Biochemist: The target is an IclR family transcriptional regulator from Lactobacillaceae: MSEQRKLYGTVLIHAKKILDFIMLSAQAPTLTEITEGVDISKPTVLKILTTLEFLNFVYRDEVNKTYYIGTAMIGYSEKALSGLDITKIAKPYLTKIRDITGETVHLGIEEHNEIVFLEKIEGNRSVALKSRVGGDLPMYCSSMGKATLATKTKDEIEKYADSVDFLPRAENTITNKARLLKEINDARKCGYAIDDRENENEVMCIGAAIEKDKHVYGAFSVSVPAYRMTPDQQQKIIDLVLDAKAKISKQV

The starting design is a 93-residue minibinder: MRVVEVLDGFSEEALAERIREFARSDDPDDIRVILFRVRYPDFINVEIVTLFRNPRDPGEVLVNFLSLRRISDAEFEEIADYLAERYGLEVRR

Co-folded model of the target and the binder:
């Protein structure tokens, strides 16, 4: 009876084992299949399933006598997901990039075919980025936008490219579909995208999407005035972006 | 007109005059870069203004701004030289 940690509510532990078995089963299991899959007596499994069914944590198909995860779990899942904050997860890693480079770092998400800024971590080498004040950042001319597009299916990318008006924002803006598709394909291959003076004439941005299990949690970028983006500096920033992308993605 | 022009102090009137001059033609190769230098005791602020043409409609003048804060004299000269080289222009002080 002396254990390093005492747990009270043994029935909760058994209930979790039963719920886990149902969740992981390829097909909805019967009472017998559940009992064989857990180390719990059949009478105890039945009692727990009865209580779980009463609470809507499981439901039972009366024809096949099989058990499913119940709809009460939807609310708990939604509440848990609402507590996940990509800003809180990403900020330490993005702040490290700012501290190393001295350059401004942005975090954003895609909404309605645009990038919406969630966070701006100001650089130590002051630059006032003026274009598109108010969060109206098109995906076709931004590193975050192109990196986000690179996570999508070919059909989704084509739909975006067919729907957007490629307005010129700077001298080097992508203004046609063929050029955009080529750059997205390049970004898919290398894991980052470049905005090479496409949004502002004298600013270059390097960015990546935060993706895990086919879900995109956001994107981030490092913005540098072009006159100080040497080839060596560009490679250093690419390496920092890819490292941060990997570390953030592990924590989402 | 293909110059990098340095002006001391920001002036909306000086900018408006340069826009009007630039708008007198529609040559798609036209570009004009203006560096508005504001000097303080220990640093310079600069407004980089680029006038260029819409490649889809060369009669339309586009204006792009970039502000750099708290730069040194050496960094200002580096920026001016970079822009002159990038555009194949001469710096006019």
């Amino acid at each position: 009876m002396s254990e390093q940690r005492k747990l009270y509510g043994t029935v909760l532990i058994h209930a979790k084992k039963i719920l886990d078995f149902i969740m992981l089963s390829a097909q909805a299991p019967t009472l017998t299949e559940i009992t064989e899959g857990v180390d719990i007596s059949k009478p105890t499994v039945l009692k727990i399933l009865t209580t779980l069914e009463f609470l809507n944590f499981v439901y039972r198909d009366e024809v096949n006598k099989t058990y499913y995860i119940g709809t009460a779990m939807i609310g708990y899942s939604e509440k848990a997901l609402s507590g996940l904050d990509i800003t809180k997860i990403a900020k330490p890693y993005l702040t490290k990039i700012r501290d190393i480079t001295g350059e401004t770092v942005h975090l954003g998400i895609e909404e309605h075919n645009e990038i919406v800024f969630l966070e701006k971590i100001e650089g130590n080498r002051s630059v006032a980025l003026k274009s598109r004040v108010g969060g109206d950042l098109p995906m076709y001319c931004s590193s975050m936008g192109k990196a986000t597009l690179a996570t999508k299916t070919k059909d989704e990318i084509e739909k975006y490219a067919d729907s957007v008006d490629f307005l010129p924002r700077a001298e080097n803006t992508i203004t046609n579909k063929a050029r955009l598709l080529k750059e997205i394909n390049d970004a898919r291959k290398c894991g980052y995208a470049i905005d090479d003076r496409e949004n502002e004439n004298e600013v270059m941005c390097i960015g990546a999407a935060i993706e895990k299990d086919k879900h995109v949690y956001g994107a981030f970028s490092v913005s540098v005035p072009a006159y100080r983006m040497t080839p060596d500096q560009q490679q250093k920033i690419i390496d920092l972006v890819l490292d941060a992308k990997a570390k953030i993605s592990k924590q989402v | 007109m293909r110059v990098v022009e340095v002006l001391d102090g920001f002036s909306e009137e000086a900018l408006a005059e340069r826009i009007r001059e630039f708008a007198r033609s529609d040559d798609p190769d036209d570009i004009r870069v203006i560096l508005f230098r504001v000097r303080y005791p220990d640093f310079i602020n600069v407004e980089i203004v680029t006038l260029f043409r819409n490649p889809r409609d060369p009669g339309e003048v586009l204006v792009n701004f970039l502000s750099l804060r708290r730069i040194s004299d050496a960094e200002f000269e580096e920026i001016a030289d970079y822009l002159a080289e990038r555009y194949g222009l001469e710096v006019r002080r």

How does it sit?

Structural biologist: Every structure and outcome here is a computer prediction, with no binding measurements behind it. Residues I mention numbered above 100 are the target's; the rest are the binder's. Strands 3 and 4 and helix 2 lie mostly against target loops. Ser67 pairs backbones with Ala128, helix 2 covers Tyr227 and meets Glu171 and Glu202, and Arg56 reaches Asp165 from a loop.

Biochemist: The opening replacement is S25R, in a loop with no lasting target contact. What happens?

Structural biologist: Predicted affinity holds level. Arginine finds no partner either, and the starting sequence remains the working design.

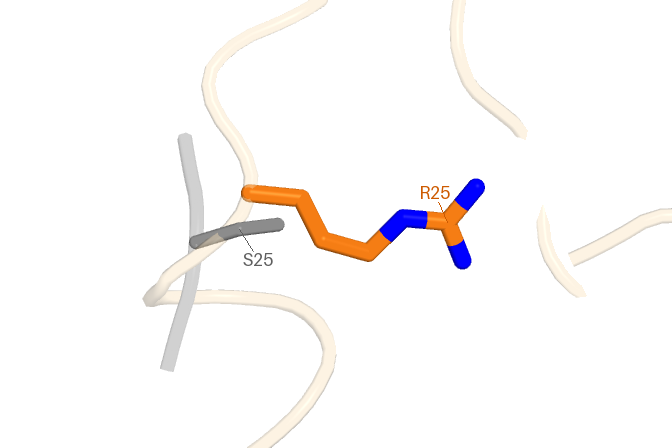
S25R, with no target residue near enough to draw; close-ups show old side chains in gray, new ones in orange and target residues in blue. Throughout, dashed lines are the polar contacts of just the one model drawn; the text follows the consensus of the predictions, so the two can differ.

Biochemist: And N54S, where the loop asparagine grazes Pro168?

Structural biologist: Binding is predicted to stay about the same, so it isn't kept. Serine also grazes Pro168, although Arg56 loses its hydrogen bond to the Phe166 backbone.

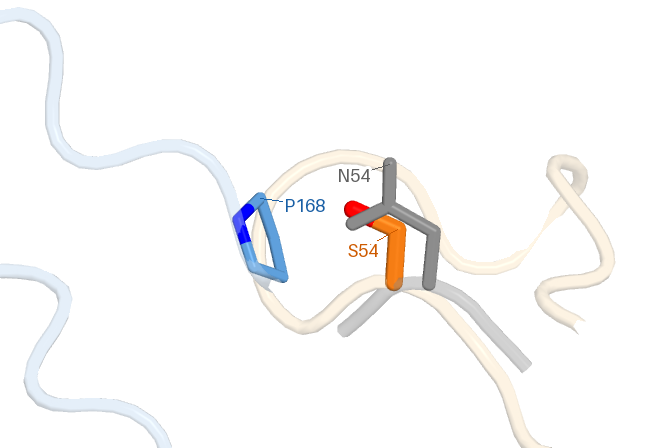
N54S beside target Pro168.

Biochemist: Next come E47R, L62T, R69A and L83Y. Glu47 has no stable contact, Leu62 brushes Pro168, Arg69 brushes Ser126 and Ala128, and Leu83 rests on Glu202.

Structural biologist: Predicted affinity falls sharply, and the set is dropped. The binder cannot be placed reliably, so no single replacement can be blamed.

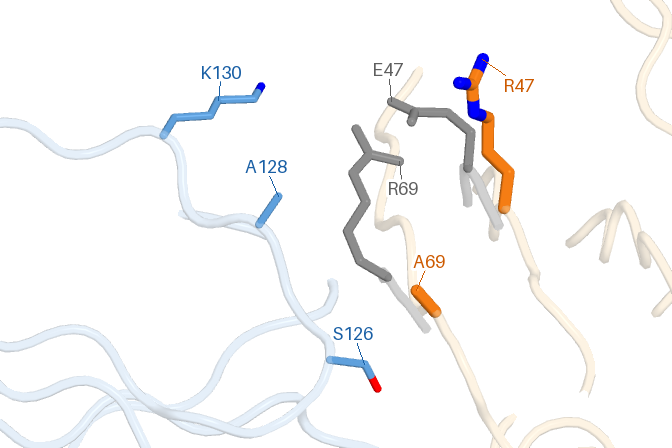
R69A and E47R with target Ser126, Ala128 and Lys130.

Biochemist: What about N54L, R56Q, Y82W and Y87V? Asn54 skims Pro168, and Arg56 bonds to Asp165 and Phe166. Tyr82 lies against Ala226 and Tyr227, while Tyr87 contacts Glu171 and hydrogen-bonds to Glu202.

Structural biologist: This is expected to be a much weaker binder and is discarded. Its placement is uncertain, but glutamine cannot form a salt bridge, nor valine a side-chain hydrogen bond, and both losses may matter.

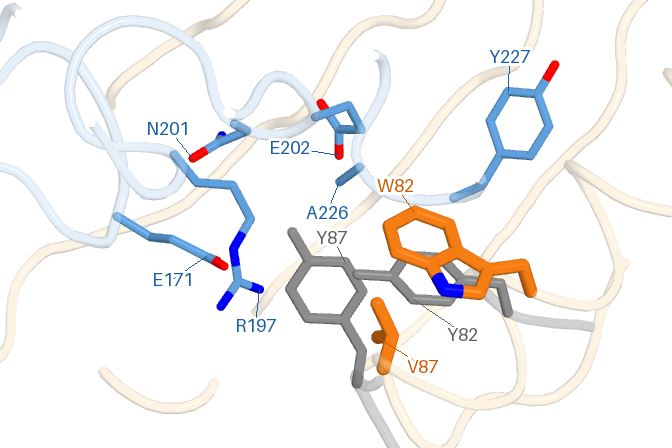
Y82W and Y87V among target Glu171, Arg197, Glu202 and Tyr227.

Biochemist: F65V changes a strand 4 residue lightly touching Lys130 and Glu200. Does it matter?

Structural biologist: Predicted affinity is essentially unchanged. Valine still brushes Lys130, suggesting the ring adds little. The working design stands.

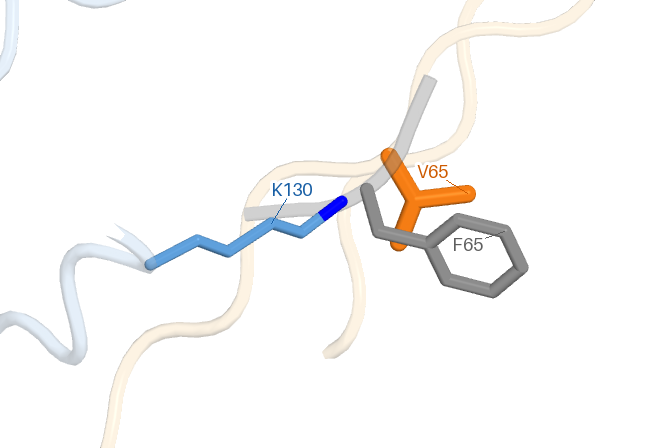
F65V near target Lys130.

Biochemist: Then N54V, N64H and R86Q. Asn54 borders Pro168, Asn64 hydrogen-bonds to the Asn201 backbone, and Arg86 bridges to Glu171 and Glu202 beside the similarly charged Arg197.

Structural biologist: They are predicted to diminish binding greatly and are left behind. No dependable pose emerges. Histidine may fit poorly where the amide meets the backbone, but that replacement isn't isolated.

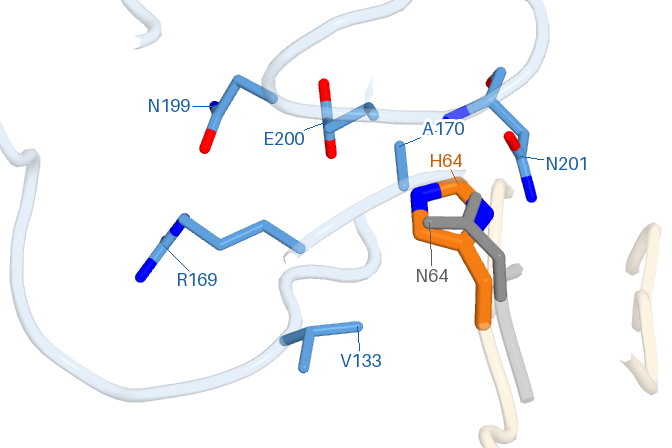
N64H with target Arg169, Ala170, Glu200 and Asn201.

Biochemist: How about P55R, L83F and R86E? Pro55 sits against Pro168, Leu83 against Glu202, and Arg86 amid Glu171, Glu202 and Arg197.

Structural biologist: It is a comparable predicted binder and isn't adopted. Arg55 now pairs with Glu171 and Glu86 with Arg197, while Phe83 only skims Glu202. Thr50 and Asn64 gain hydrogen bonds, and Phe52 reaches Arg169. The new interactions may simply offset those lost.

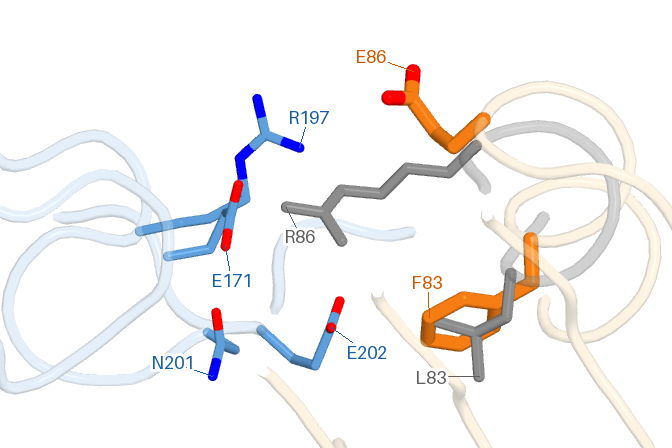
R86E and L83F with target Glu171, Arg197, Asn201 and Glu202.

Biochemist: Now T50V, F52Q, N64E and S67P. Thr50 and Asn64 meet Asn201, Phe52 covers Ala170 and Glu171, and Ser67 pairs with Ala128.

Structural biologist: Predicted affinity falls steeply, so these go too. Without a trustworthy pose I can only infer that a negative charge at 64 may suit this acidic region badly.

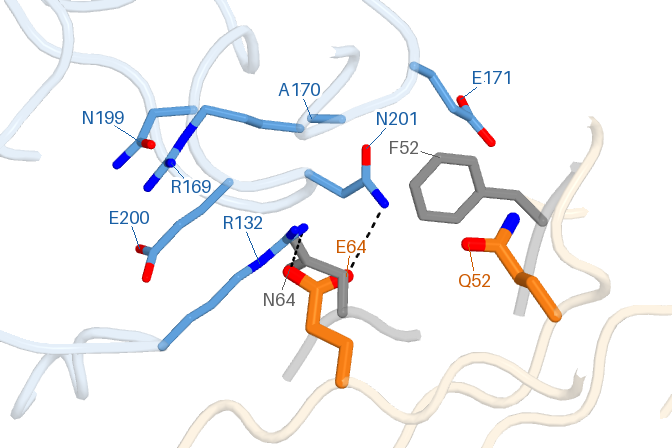
N64E and F52Q with target Ala170, Glu171, Glu200 and Asn201.

Biochemist: And N54Q alone, at that glancing contact with Pro168?

Structural biologist: It is a poorer predicted binder, with no secure placement, and isn't retained. Serine was tolerated, so length might matter in this loop, but the contacts don't explain it.

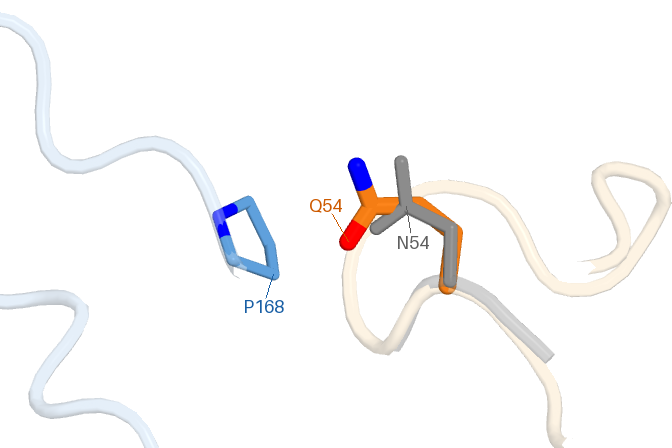
N54Q beside target Pro168.

Biochemist: This round combines Y40E, F52I, S67P and L83Y. Tyr40 has no regular partner, Phe52 covers Ala170 and Glu171, Ser67 pairs with Ala128, and Leu83 meets Glu202.

Structural biologist: Predicted affinity rises substantially, making this the working design. Glu40 stays clear, and Ile52 covers the same pair. Pro67 keeps the backbone bond, necessarily through its carbonyl, and adds ring contact with Ala128. Tyr83 hydrogen-bonds to Glu202, as Thr50 now does, while Arg56 gains Pro168 and Leu66 gains Val127. Closer fit and donors for Glu202 plausibly help, but credit stays with the group: S67P and L83Y each appeared in an earlier losing set.

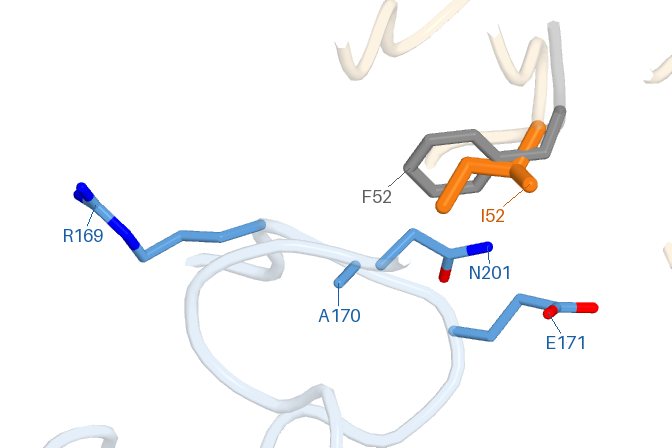
F52I with target Arg169, Ala170, Glu171 and Asn201.

Biochemist: What does T50Y do, where the strand 3 threonine hydrogen-bonds to Glu202?

Structural biologist: It is expected to be a far weaker binder, so threonine stays. The model finds no convincing arrangement; tyrosine probably brings too much bulk and holds its hydroxyl too far out.

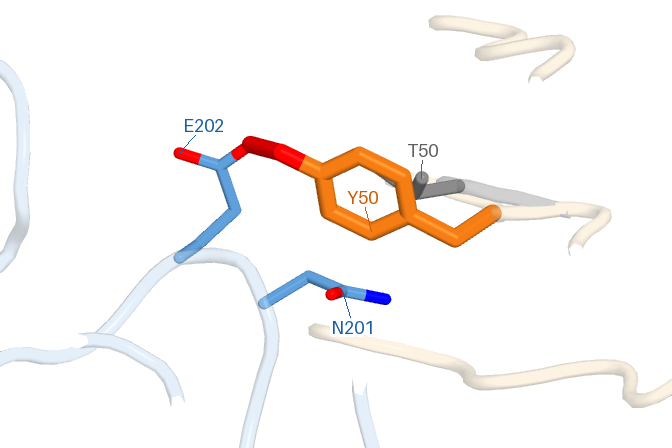
T50Y near target Asn201 and Glu202.

Biochemist: Consider I52V, R56E, L62I and E78D. Ile52 covers Ala170 and Glu171, Arg56 engages Asp165, Phe166 and Pro168, Leu62 contacts Pro168 and Arg169, and Glu78 leans on Tyr227.

Structural biologist: Predicted affinity falls a long way, and none is kept. The pose is unresolved. Glutamate at 56 could repel Asp165, though the other replacements may contribute.

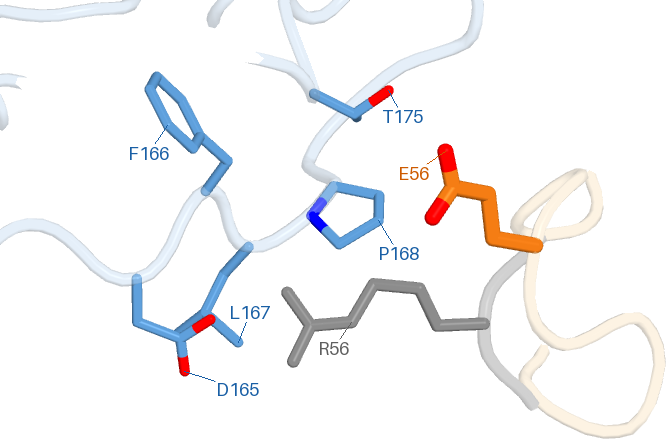
R56E, overlaid on the earlier design's pose, with target Asp165, Phe166 and Pro168.

Biochemist: And T50S, at the threonine bonded to Glu202?

Structural biologist: That is predicted to boost binding and enters the working design. Serine hydrogen-bonds to both Asn201 and Glu202. Shedding the methyl may let the hydroxyl settle more easily, consistent with tyrosine being too large.

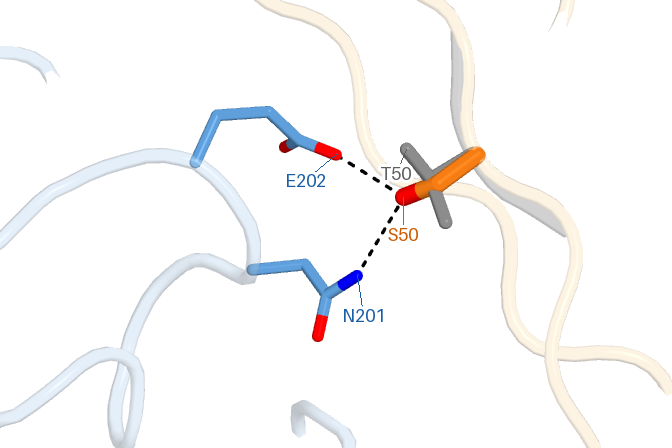
T50S near target Asn201 and Glu202.

Biochemist: Next are F65P, R70G and Y83H. Phe65 brushes Lys130, Arg70 has no persistent contact, and Tyr83 rests against Glu202.

Structural biologist: This is a better predicted binder, and all three carry forward. Pro65 and Gly70 stay off the target, while His83 both touches and hydrogen-bonds to Glu202. A compact donor may suit that carboxylate, although the strand replacements could also act through backbone shape.

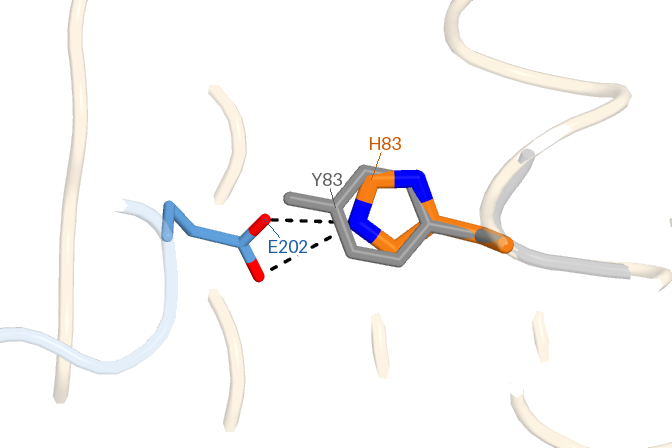
Y83H beside target Glu202.

Biochemist: What of L62M, Y82A and Y87W? Leu62 lies on Pro168 and Arg169, Tyr82 on Ala226 and Tyr227, and Tyr87 now hydrogen-bonds to Glu171 and Asn201.

Structural biologist: Together they are predicted to diminish binding severely and are set aside. Met62 keeps only Arg169, Ala82 hardly reaches Tyr227, and Trp87 grazes Glu171 without those hydrogen bonds. His83 also loses its close fit against Glu202. The combined loss of packing and polar bonds is the likely cause.

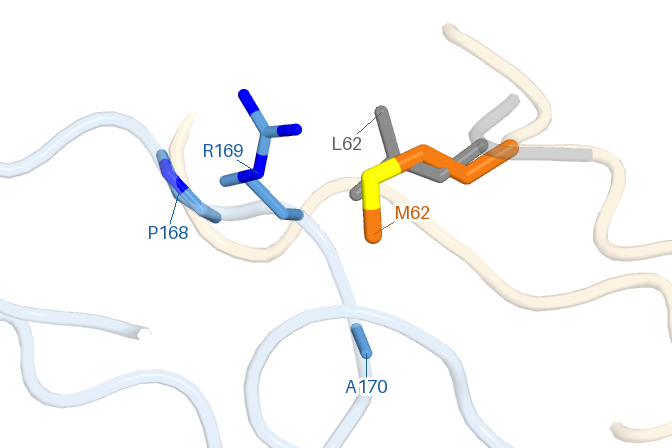
L62M with target Pro168, Arg169 and Ala170.

Biochemist: S50T, I52F and P67S restore starting residues. Ser50 bonds to Asn201 and Glu202, Ile52 covers Ala170 and Glu171, and Pro67 holds Ala128. The result?

Structural biologist: Predicted affinity falls, so the working design is unchanged. Thr50 and Phe52 keep those contacts, and Tyr82 gains a hydrogen bond to Arg197. But Ser67 retains only the backbone bond, Leu62 loses Arg169 and Leu66 loses Pro225. Looser packing may outweigh the extra bond.

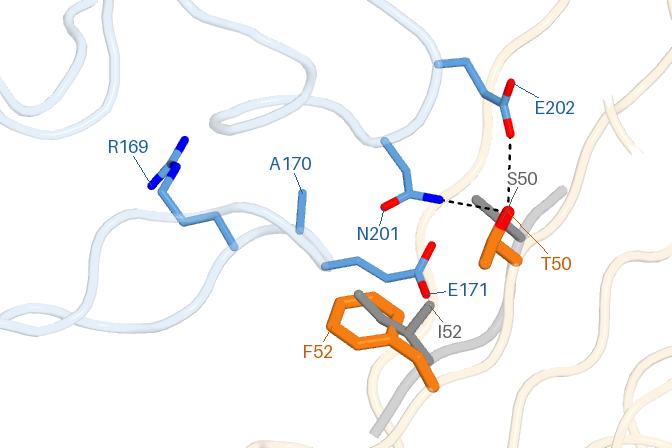
I52F and S50T with target Ala170, Glu171, Asn201 and Glu202.

Biochemist: And R56F, P67L and Y82L? Arg56 engages Asp165, Phe166 and Pro168, Pro67 holds Ala128, and Tyr82 spans Ala226 and Tyr227.

Structural biologist: That variant is a much poorer predicted binder and is dropped. Phe56 touches Pro168 and Thr175 but makes neither the salt bridge nor the hydrogen bond. Leu67 loses the backbone pairing, Leu82 keeps only Tyr227, and Leu62 and Leu66 again lose Arg169 and Pro225. Hydrophobic contact alone apparently cannot make up for these losses.

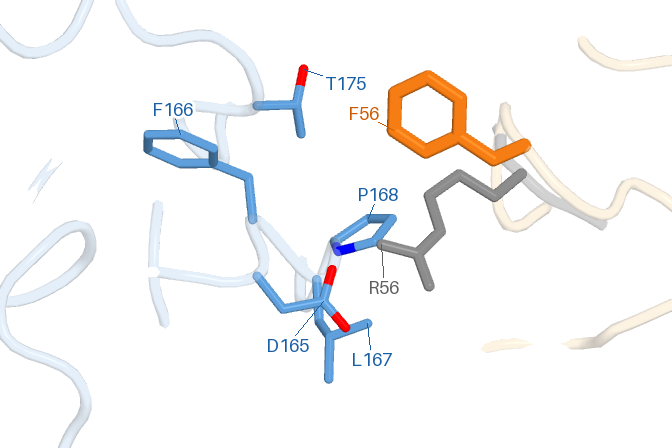
R56F with target Asp165, Phe166, Pro168 and Thr175.

Biochemist: Which design comes out best overall?

Structural biologist: The one carrying Y40E, T50S, F52I, F65P, S67P, R70G and L83H. Its interface is confidently modelled, and it is expected to be a far stronger binder than the start: MRVVEVLDGFSEEALAERIREFARSDDPDDIRVILFRVREPDFINVEIVSLIRNPRDPGEVLVNPLPLRGISDAEFEEIADYHAERYGLEVRR

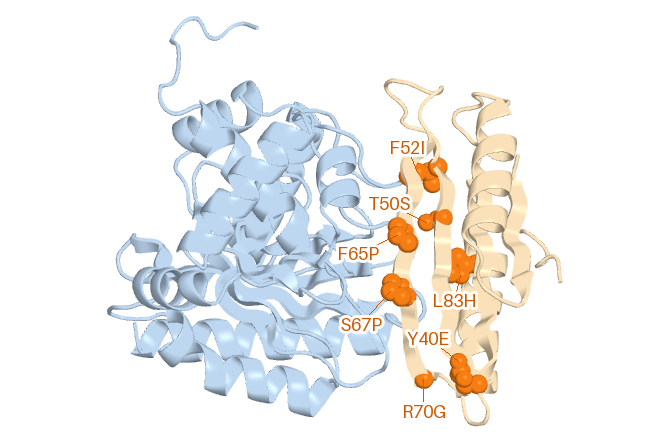
The final complex, with the target pale blue, the binder pale orange and side chains differing from the start as orange spheres.

Biochemist: So what does this target want?

Structural biologist: The predictions favor hydrogen-bond donors around Glu171, Asn201 and Glu202: a small serine at 50, histidine at 83, asparagine at 64 and tyrosine at 87. They favor arginine at 56 for Asp165, and backbone pairing from Pro67 and Arg69 to Ala128 and Ser126. Nonpolar contact comes from Ile52 on Ala170, Leu62 on Pro168, Leu66 on Val127 and Val203, and Leu68, Ile79 and Tyr82 around Tyr227.

They disfavor tyrosine at 50 and glutamine at 54, each tested alone. Removing the positive charge at 56, or replacing Asn64, Tyr82 or Tyr87, also looks costly, though that evidence comes only from combined replacements.